# Side-chain substitutions in a minibinder against a Nocardia minor tail protein

A tryptophan on a loop is the most distinctive residue of this site on the minor tail protein from Nocardia. Its broad indole ring lies near methionine and valine side chains, while neighbouring strands offer a mixture of polar and nonpolar groups. A helical minibinder of 75 residues is modelled against this surface.

Target sequence: MPHIFAGANAVLPSGMTKNGNSPMGAANTWATVAAWTADTTAYPGSVVSGDGLRPQSSDGGAQLSAAVVFAGGSMSGNYQARLVVTGTVVAIGAVVTGTSGTMTVTGTASVSPADTVTLEVFSTVQSAWQATVSGGASTYVRIA

Starting binder: MTAREFAEEQFAKGASRAALEQVAADMEQSIAGQKAFLRRNEGQNSEKQERAIRRLLEDFRYAKRRTEEYIREHQ

Predicted complex (target, then binder):
């Protein structure tokens, strides 16, 4: 092999950011946050599949993080986000109470390229009163 | 806004009996969810977060009672 690939990072973190605003779904249920754009500028090689982020490689202790900006609630509610790896809940974030704010969640989990990391949100108030998930770079999921 | 402020706004704007009955029912559904939420997260919230959650629950309970009273008083 005359061409040596030197200095390349073999382990690449991944990320996705929310594309547009979306509702959270029915009160008192967990709903998957949809509509993501792979953050390939910050995290080259990132792949979004369906509603989730695919790991680029296997890691038995991957660091997962997410933030969900929400706004526009007409009445205060309780809001919580959780991270799911291929149908298994791996982390649940602290509650945020109000009409707007940012939910955060972090955790460690075993992942592989066969997995999909998704984000779910929960609200205790009816959809007519609840906040919406805000699109943009501040609503994200990351694997590191 | 708080649930009690929302209810008072509905009263002030002359919301229909049907609309107010829906408000009370929606508040009851949220109360049930907030109670289940407290049970699910028992021991997982900070003391400050726990107080905020319980304060919200009491606000919804008060607002629901006020709405039901208003309906009875105002055909």
């Amino acid at each position: 092999m005359p061409h040596i690939f030197a200095g390349a990072n073999a382990v690449l973190p991944s990320g996705m950011t929310k594309n547009g605003n979306s509702p959270m779904g029915a009160a008192n249920t967990w709903a998957t946050v949809a509509a993501w754009t792979a953050d390939t500028t910050a995290y080259p090689g990132s792949v979004v599949s369906g509603d989730g982020l695919r790991p680029q490689s296997s890691d038995g202790g991957a660091q997962l993080s997410a933030a969900v900006v929400f706004a526009g609630g007409s009445m205060s509610g309780n809001y919580q986000a959780r991270l799911v790896v291929t149908g298994t809940v791996v982390a649940i974030g602290a509650v945020v109470t109000g009409t707007s704010g940012t939910m955060t969640v972090t955790g460690t989990a075993s992942v592989s390229p066969a997995d999909t990391v998704t984000l779910e949100v929960f609200s205790t108030v009816q959809s007519a009163w609840q906040a919406t998930v805000s699109g943009g770079a501040s609503t994200y999921v990351r694997i590191a | 806004m708080t649930a009690r402020e929302f209810a008072e706004e509905q009263f002030a704007k002359g919301a229909s009996r049907a609309a107010l009955e829906q408000v009370a029912a929606d508040m009851e559904q949220s109360i049930a969810g907030q109670k289940a939420f407290l049970r699910r997260n028992e021991g997982q919230n900070s003391e400050k977060q726990e107080r905020a959650i319980r304060r919200l629950l009491e606000d919804f309970r008060y607002a629901k009672r006020r709405t039901e009273e208003y309906i009875r008083e105002h055909q």

All structures are computed rather than measured, as is every verdict on whether a substitution strengthens, weakens or preserves binding. Each candidate is made from, and compared with, the reference, meaning the best design up to that point.

## G33Q

Gly33, in the binder's second helix, only grazes the target's Asn28 and Thr124. Set against the reference, the G33Q candidate is predicted to bind about equally well, and it is not kept. The glutamine rests against target Ala27 and Asn28, but binder Gln29 and Ser30 lose their hydrogen bonds, so gains and losses may cancel.

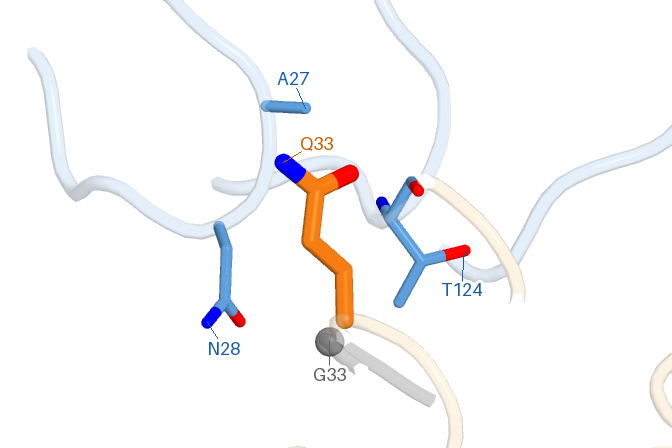
G33Q, with the old side chain in gray, the new one in orange, and target Ala27, Asn28 and Thr124 in blue. These views use one predicted model apiece and draw its polar contacts as dashes; a bond that most other predictions lack is treated as absent in the text.

## R40Q

Further along helix 2, Arg40 hydrogen-bonds to target Gln80 and lies against Phe122. Swap in R40Q and the binder is expected to bind much like the reference, which stays. The glutamine finds no lasting partner, suggesting that the arginine's contacts contribute little.

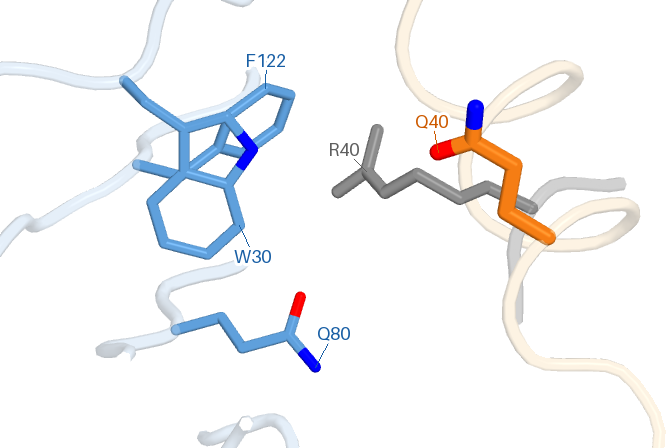
R40Q beside target Trp30, Gln80 and Phe122.

## F6W and R40Y

This candidate replaces both Arg40 and Phe6, a helix 1 residue that meets target Met75 and Trp129. Predicted affinity is lower, and the pair is dropped. The complex cannot be modelled reliably. Crowding by the larger rings is plausible, but neither substitution can be blamed individually.

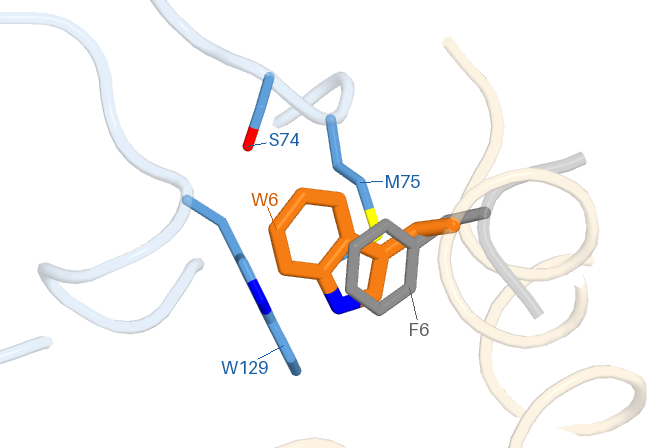
F6W with target Ser74, Met75 and Trp129.

## R40N

R40N puts a short amide where the arginine reaches target Gln80 and Phe122. Its computed binding is judged equivalent, so Arg40 remains. Like glutamine, asparagine makes no steady contact, again implying that those interactions are dispensable.

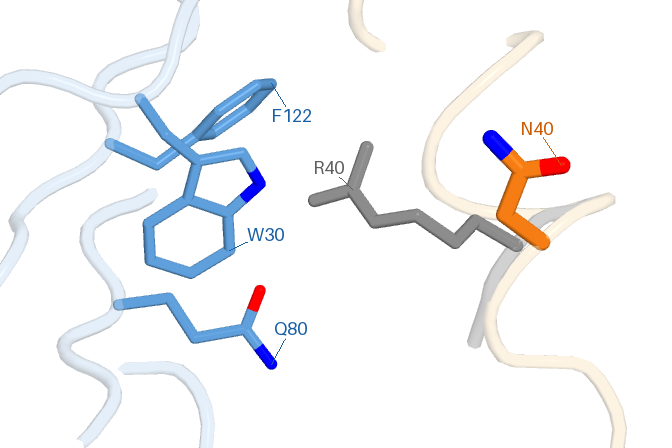
R40N near target Trp30, Gln80 and Phe122.

## Q29E and S30L

In helix 2, the backbone of Gln29 hydrogen-bonds to target Asn28, and Ser30 bonds to the backbone of target Thr124. With Q29E and S30L together, the design becomes a stronger predicted binder and the new reference.

Leu30 settles against target Val125 and Trp129, while Glu29 merely brushes Gln126. Binder Gln34 gains hydrogen bonds to target Asn78 and Thr124. Burial of nonpolar surface by the leucine is a plausible contribution, although the two substitutions are not tested separately.

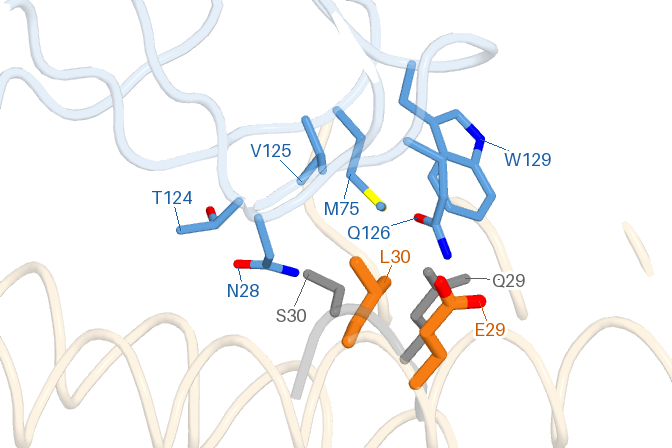
Q29E and S30L among target Asn28, Thr124, Val125, Gln126 and Trp129.

## F60Y

Phe60, in helix 3, now makes only glancing contact with target Met75, Ser76 and Val125. For F60Y, predicted affinity is higher, and the substitution is carried forward. The tyrosine hydrogen-bonds to the backbone of target Ser76, suggesting that a hydroxyl suits a ring lying beside a loop's polar main chain.

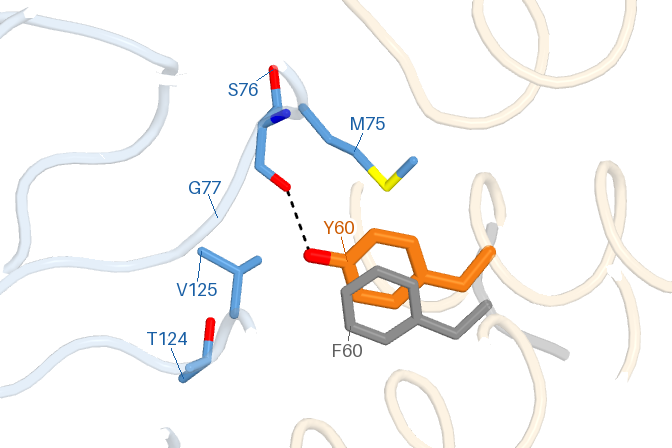
F60Y alongside target Met75, Ser76 and Val125.

## L30Y

Binder Leu30 sits against target Val125, Gln126 and Trp129. Compared with the reference, L30Y is predicted to bind far worse, and leucine stays. No dependable bound arrangement emerges. A long, rigid aromatic side chain may simply not fit where helix 2 approaches this loop.

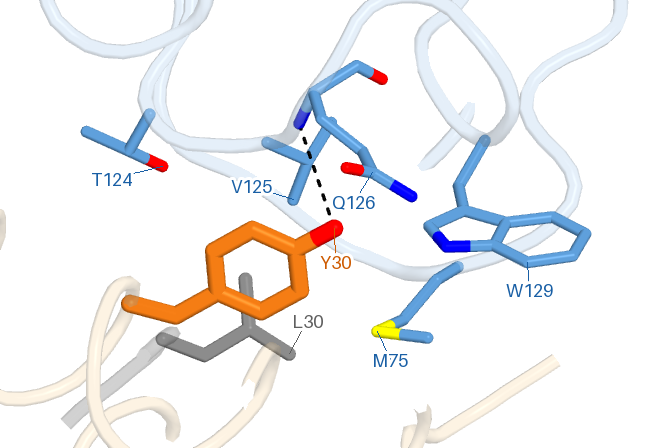
L30Y with target Val125, Gln126 and Trp129.

## D26F

One helical turn earlier, Asp26 touches target Trp129. Introduce D26F and the modelled binding weakens, so aspartate is retained. The phenyl ring contacts target Gln126 and Trp129, but binder Met27 loses its contact with the tryptophan. The new ring may displace useful packing instead of adding to it.

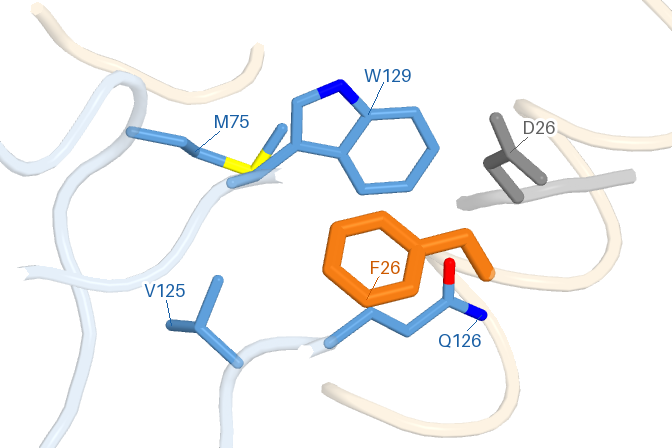
D26F beside target Gln126 and Trp129.

## A52E

Ala52 of helix 3 rests on the target's strand residue Thr97. The A52E candidate has higher computed affinity and becomes the reference. The glutamate scarcely reaches Thr97, while elsewhere binder Arg40 recovers its hydrogen bond to target Gln80. These contacts do not readily explain the gain.

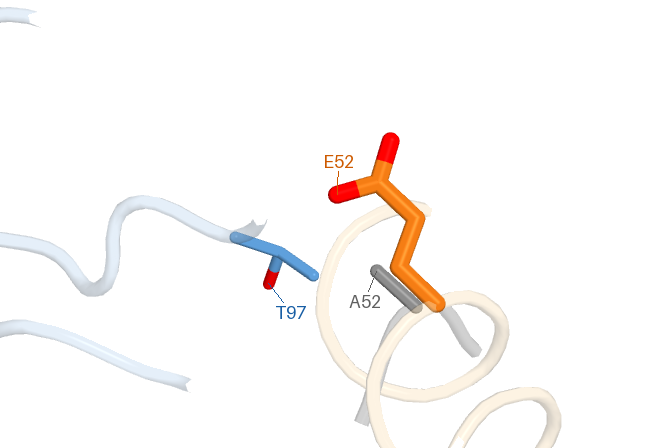
A52E and target Thr97.

## F6M

F6M puts a flexible thioether in place of the helix 1 ring that contacts target Met75 and Trp129. Binding is computed to be about the same, and the reference stands. Methionine keeps only the Trp129 contact, which is apparently enough to match phenylalanine.

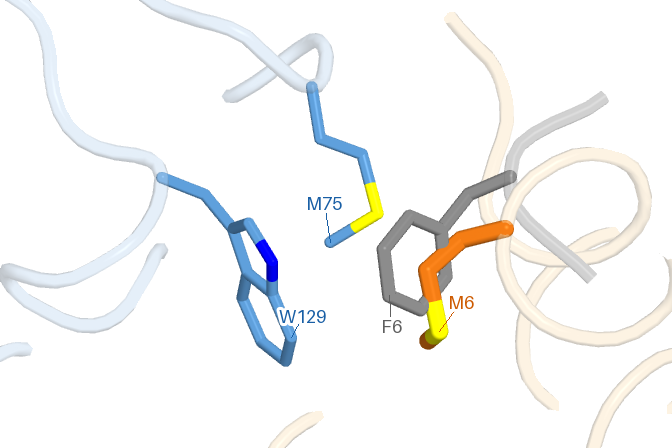
F6M with target Met75 and Trp129.

## E29D

In the current reference, binder Glu29 hydrogen-bonds to target Gln126. Shorten it with E29D and the design is expected to bind as before, so glutamate stays. Aspartate hardly reaches Gln126. The lost bond may be worth little because water competes for both partners.

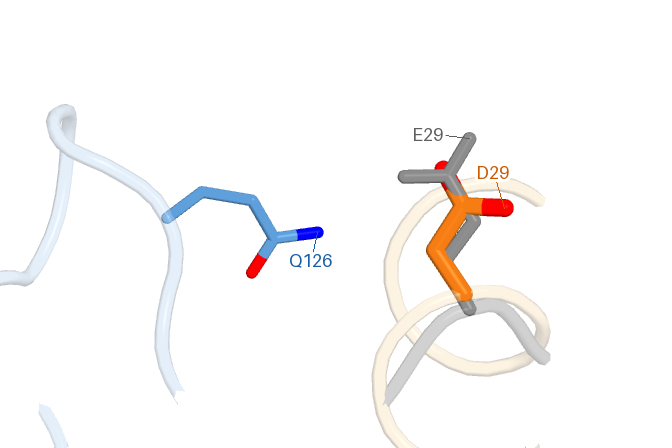
E29D and target Gln126.

## F6I

F6I exchanges the flat ring against target Met75 and Trp129 for a branched aliphatic side chain. Predicted affinity rises, making this candidate the reference.

Isoleucine keeps both contacts. Binder Leu30 and Tyr60 now also meet Met75, and the backbone of Asp26 bonds to target Gln126, though a few other contacts lapse. The more compact residue may let its neighbours close around the target's loops.

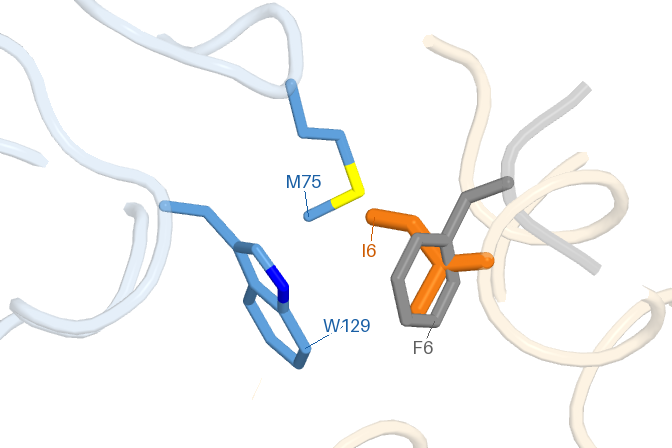
F6I beside target Met75 and Trp129.

## Y60F

Binder Tyr60 now leans on target Met75, without a steady bond to Ser76. Y60F removes its hydroxyl. The candidate's computed binding is worse, and tyrosine is kept. Phenylalanine still touches Met75, so the contacts leave the difference unexplained. The hydroxyl is favored in both comparisons, but the earlier hydrogen bond may not be the whole reason.

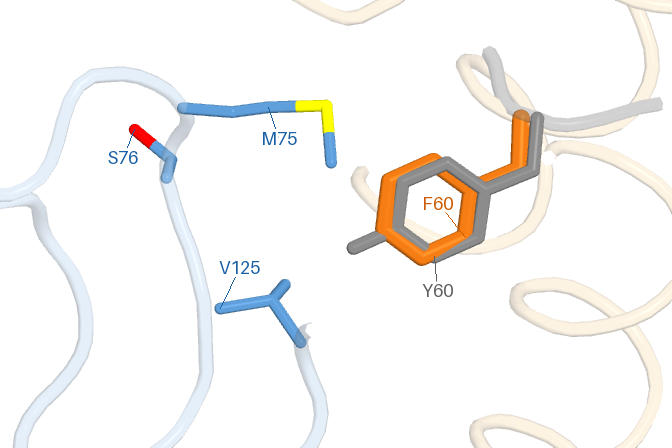
Y60F near target Met75, Ser76 and Val125.

## N45L

Asn45, in the loop between binder helices 2 and 3, only skims target Val95. Swap in N45L and the result is a stronger predicted binder, which takes over as the reference. Leucine packs against Val95, probably giving that nonpolar side chain a more suitable partner than an amide.

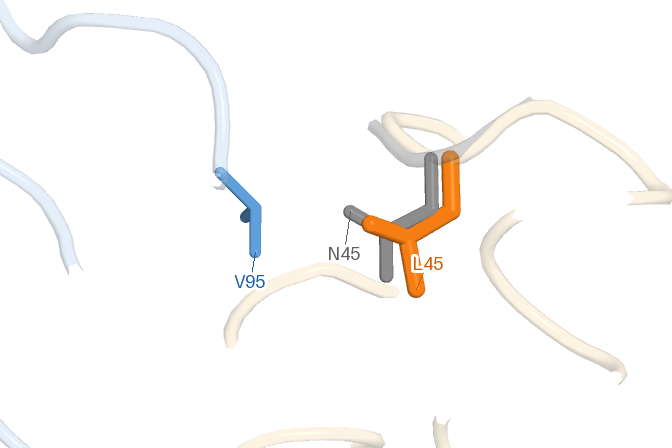
N45L and target Val95.

## A3L

Near the start of helix 1, Ala3 lies just within reach of target Met75. With A3L, predicted affinity is far lower, and alanine stays. Leucine does contact Met75, but binder Leu30 loses that residue, Ile6 parts from target Trp129, and Met1 loses its backbone bond to target Ser74. The added bulk seems to disturb an established fit.

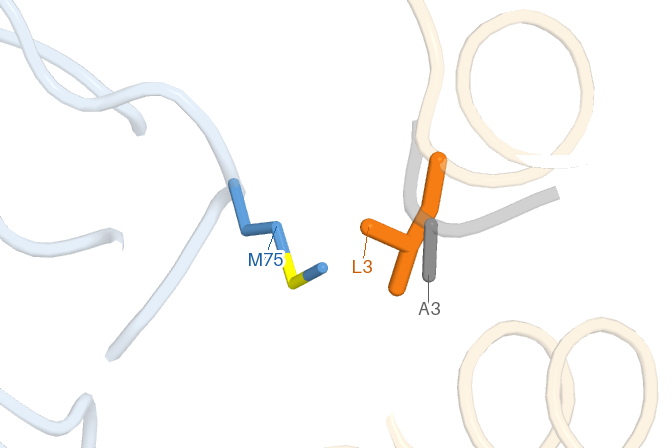
A3L at target Met75, with the old binder laid onto the new pose.

## I6V

I6V trims one carbon from the isoleucine touching target Met75 and Trp129. Against the reference, its modelled binding is worse, so Ile6 remains. Valine reaches both partners, yet binder Met27 and Leu30 lose contact with Trp129. The smaller side chain may shift how the helices sit around the indole.

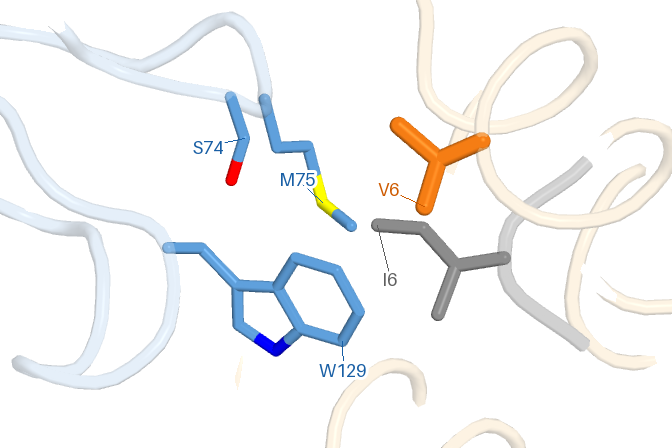
I6V with target Ser74, Met75 and Trp129.

## I53R

Ile53 of helix 3 lightly touches target Asn78, Val95 and Thr97. Put in I53R and the design is predicted to bind far more weakly, so it is set aside. The model cannot place the binder with confidence. A long, charged side chain may be hard to accommodate here, or may disrupt the binder's own packing.

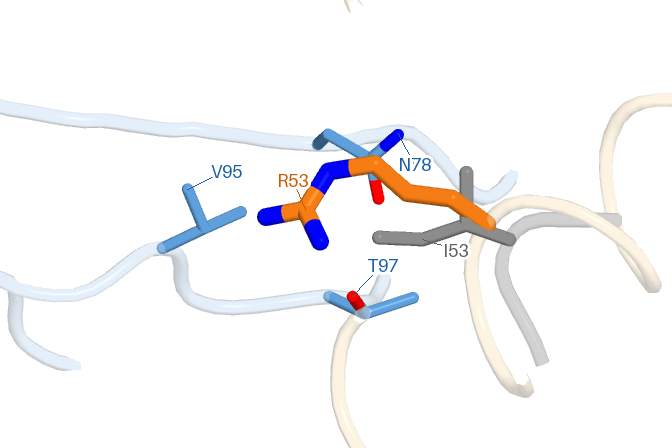
I53R near target Asn78, Val95 and Thr97.

## The resulting design

The best design overall is the N45L candidate, which also carries F6I, Q29E, S30L, A52E and F60Y. It is predicted to bind far better than the start, and its interface is modelled with confidence.

Final binder: MTAREIAEEQFAKGASRAALEQVAADMEELIAGQKAFLRRNEGQLSEKQEREIRRLLEDYRYAKRRTEEYIREHQ

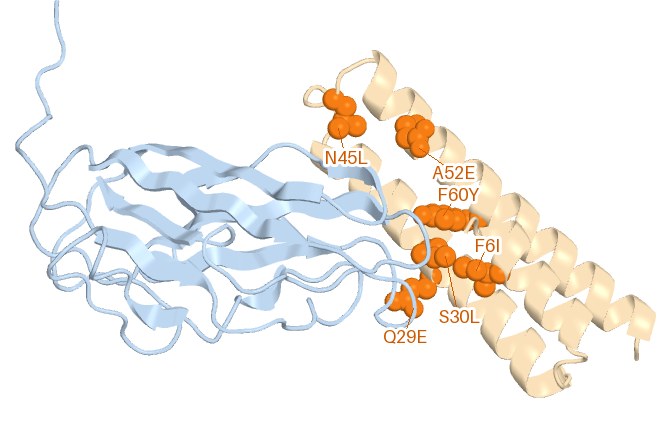
The final complex, with the target in pale blue, the binder in pale orange, and side chains that differ from the start as orange spheres.

## What this target wants from a binder

The predictions favor a closely fitted nonpolar cluster around target Met75, Val125 and Trp129. The binder supplies it with isoleucine at position 6, leucine at 30 and tyrosine at 60, supported by Met27. Shape appears to matter, since isoleucine outranks both phenylalanine and valine at position 6.

Toward the strands, binder Phe37 spans target Asn78, Gln80, Val95, Phe122 and Thr124, while the amides of binder Gln34 and Asn41 provide hydrogen bonds. These three positions are never varied, so their importance is inferred from contacts alone. Nearby, the predictions favor leucine at 45 against target Val95 and, for unclear reasons, glutamate at 52. Binder positions 29 and 40 tolerate shorter polar residues.

The predictions disfavor extra bulk at binder positions 3, 26 and 30, and arginine at 53. Around the target's tryptophan and methionine, a new contact appears to be a poor trade when it costs neighbouring residues their packing.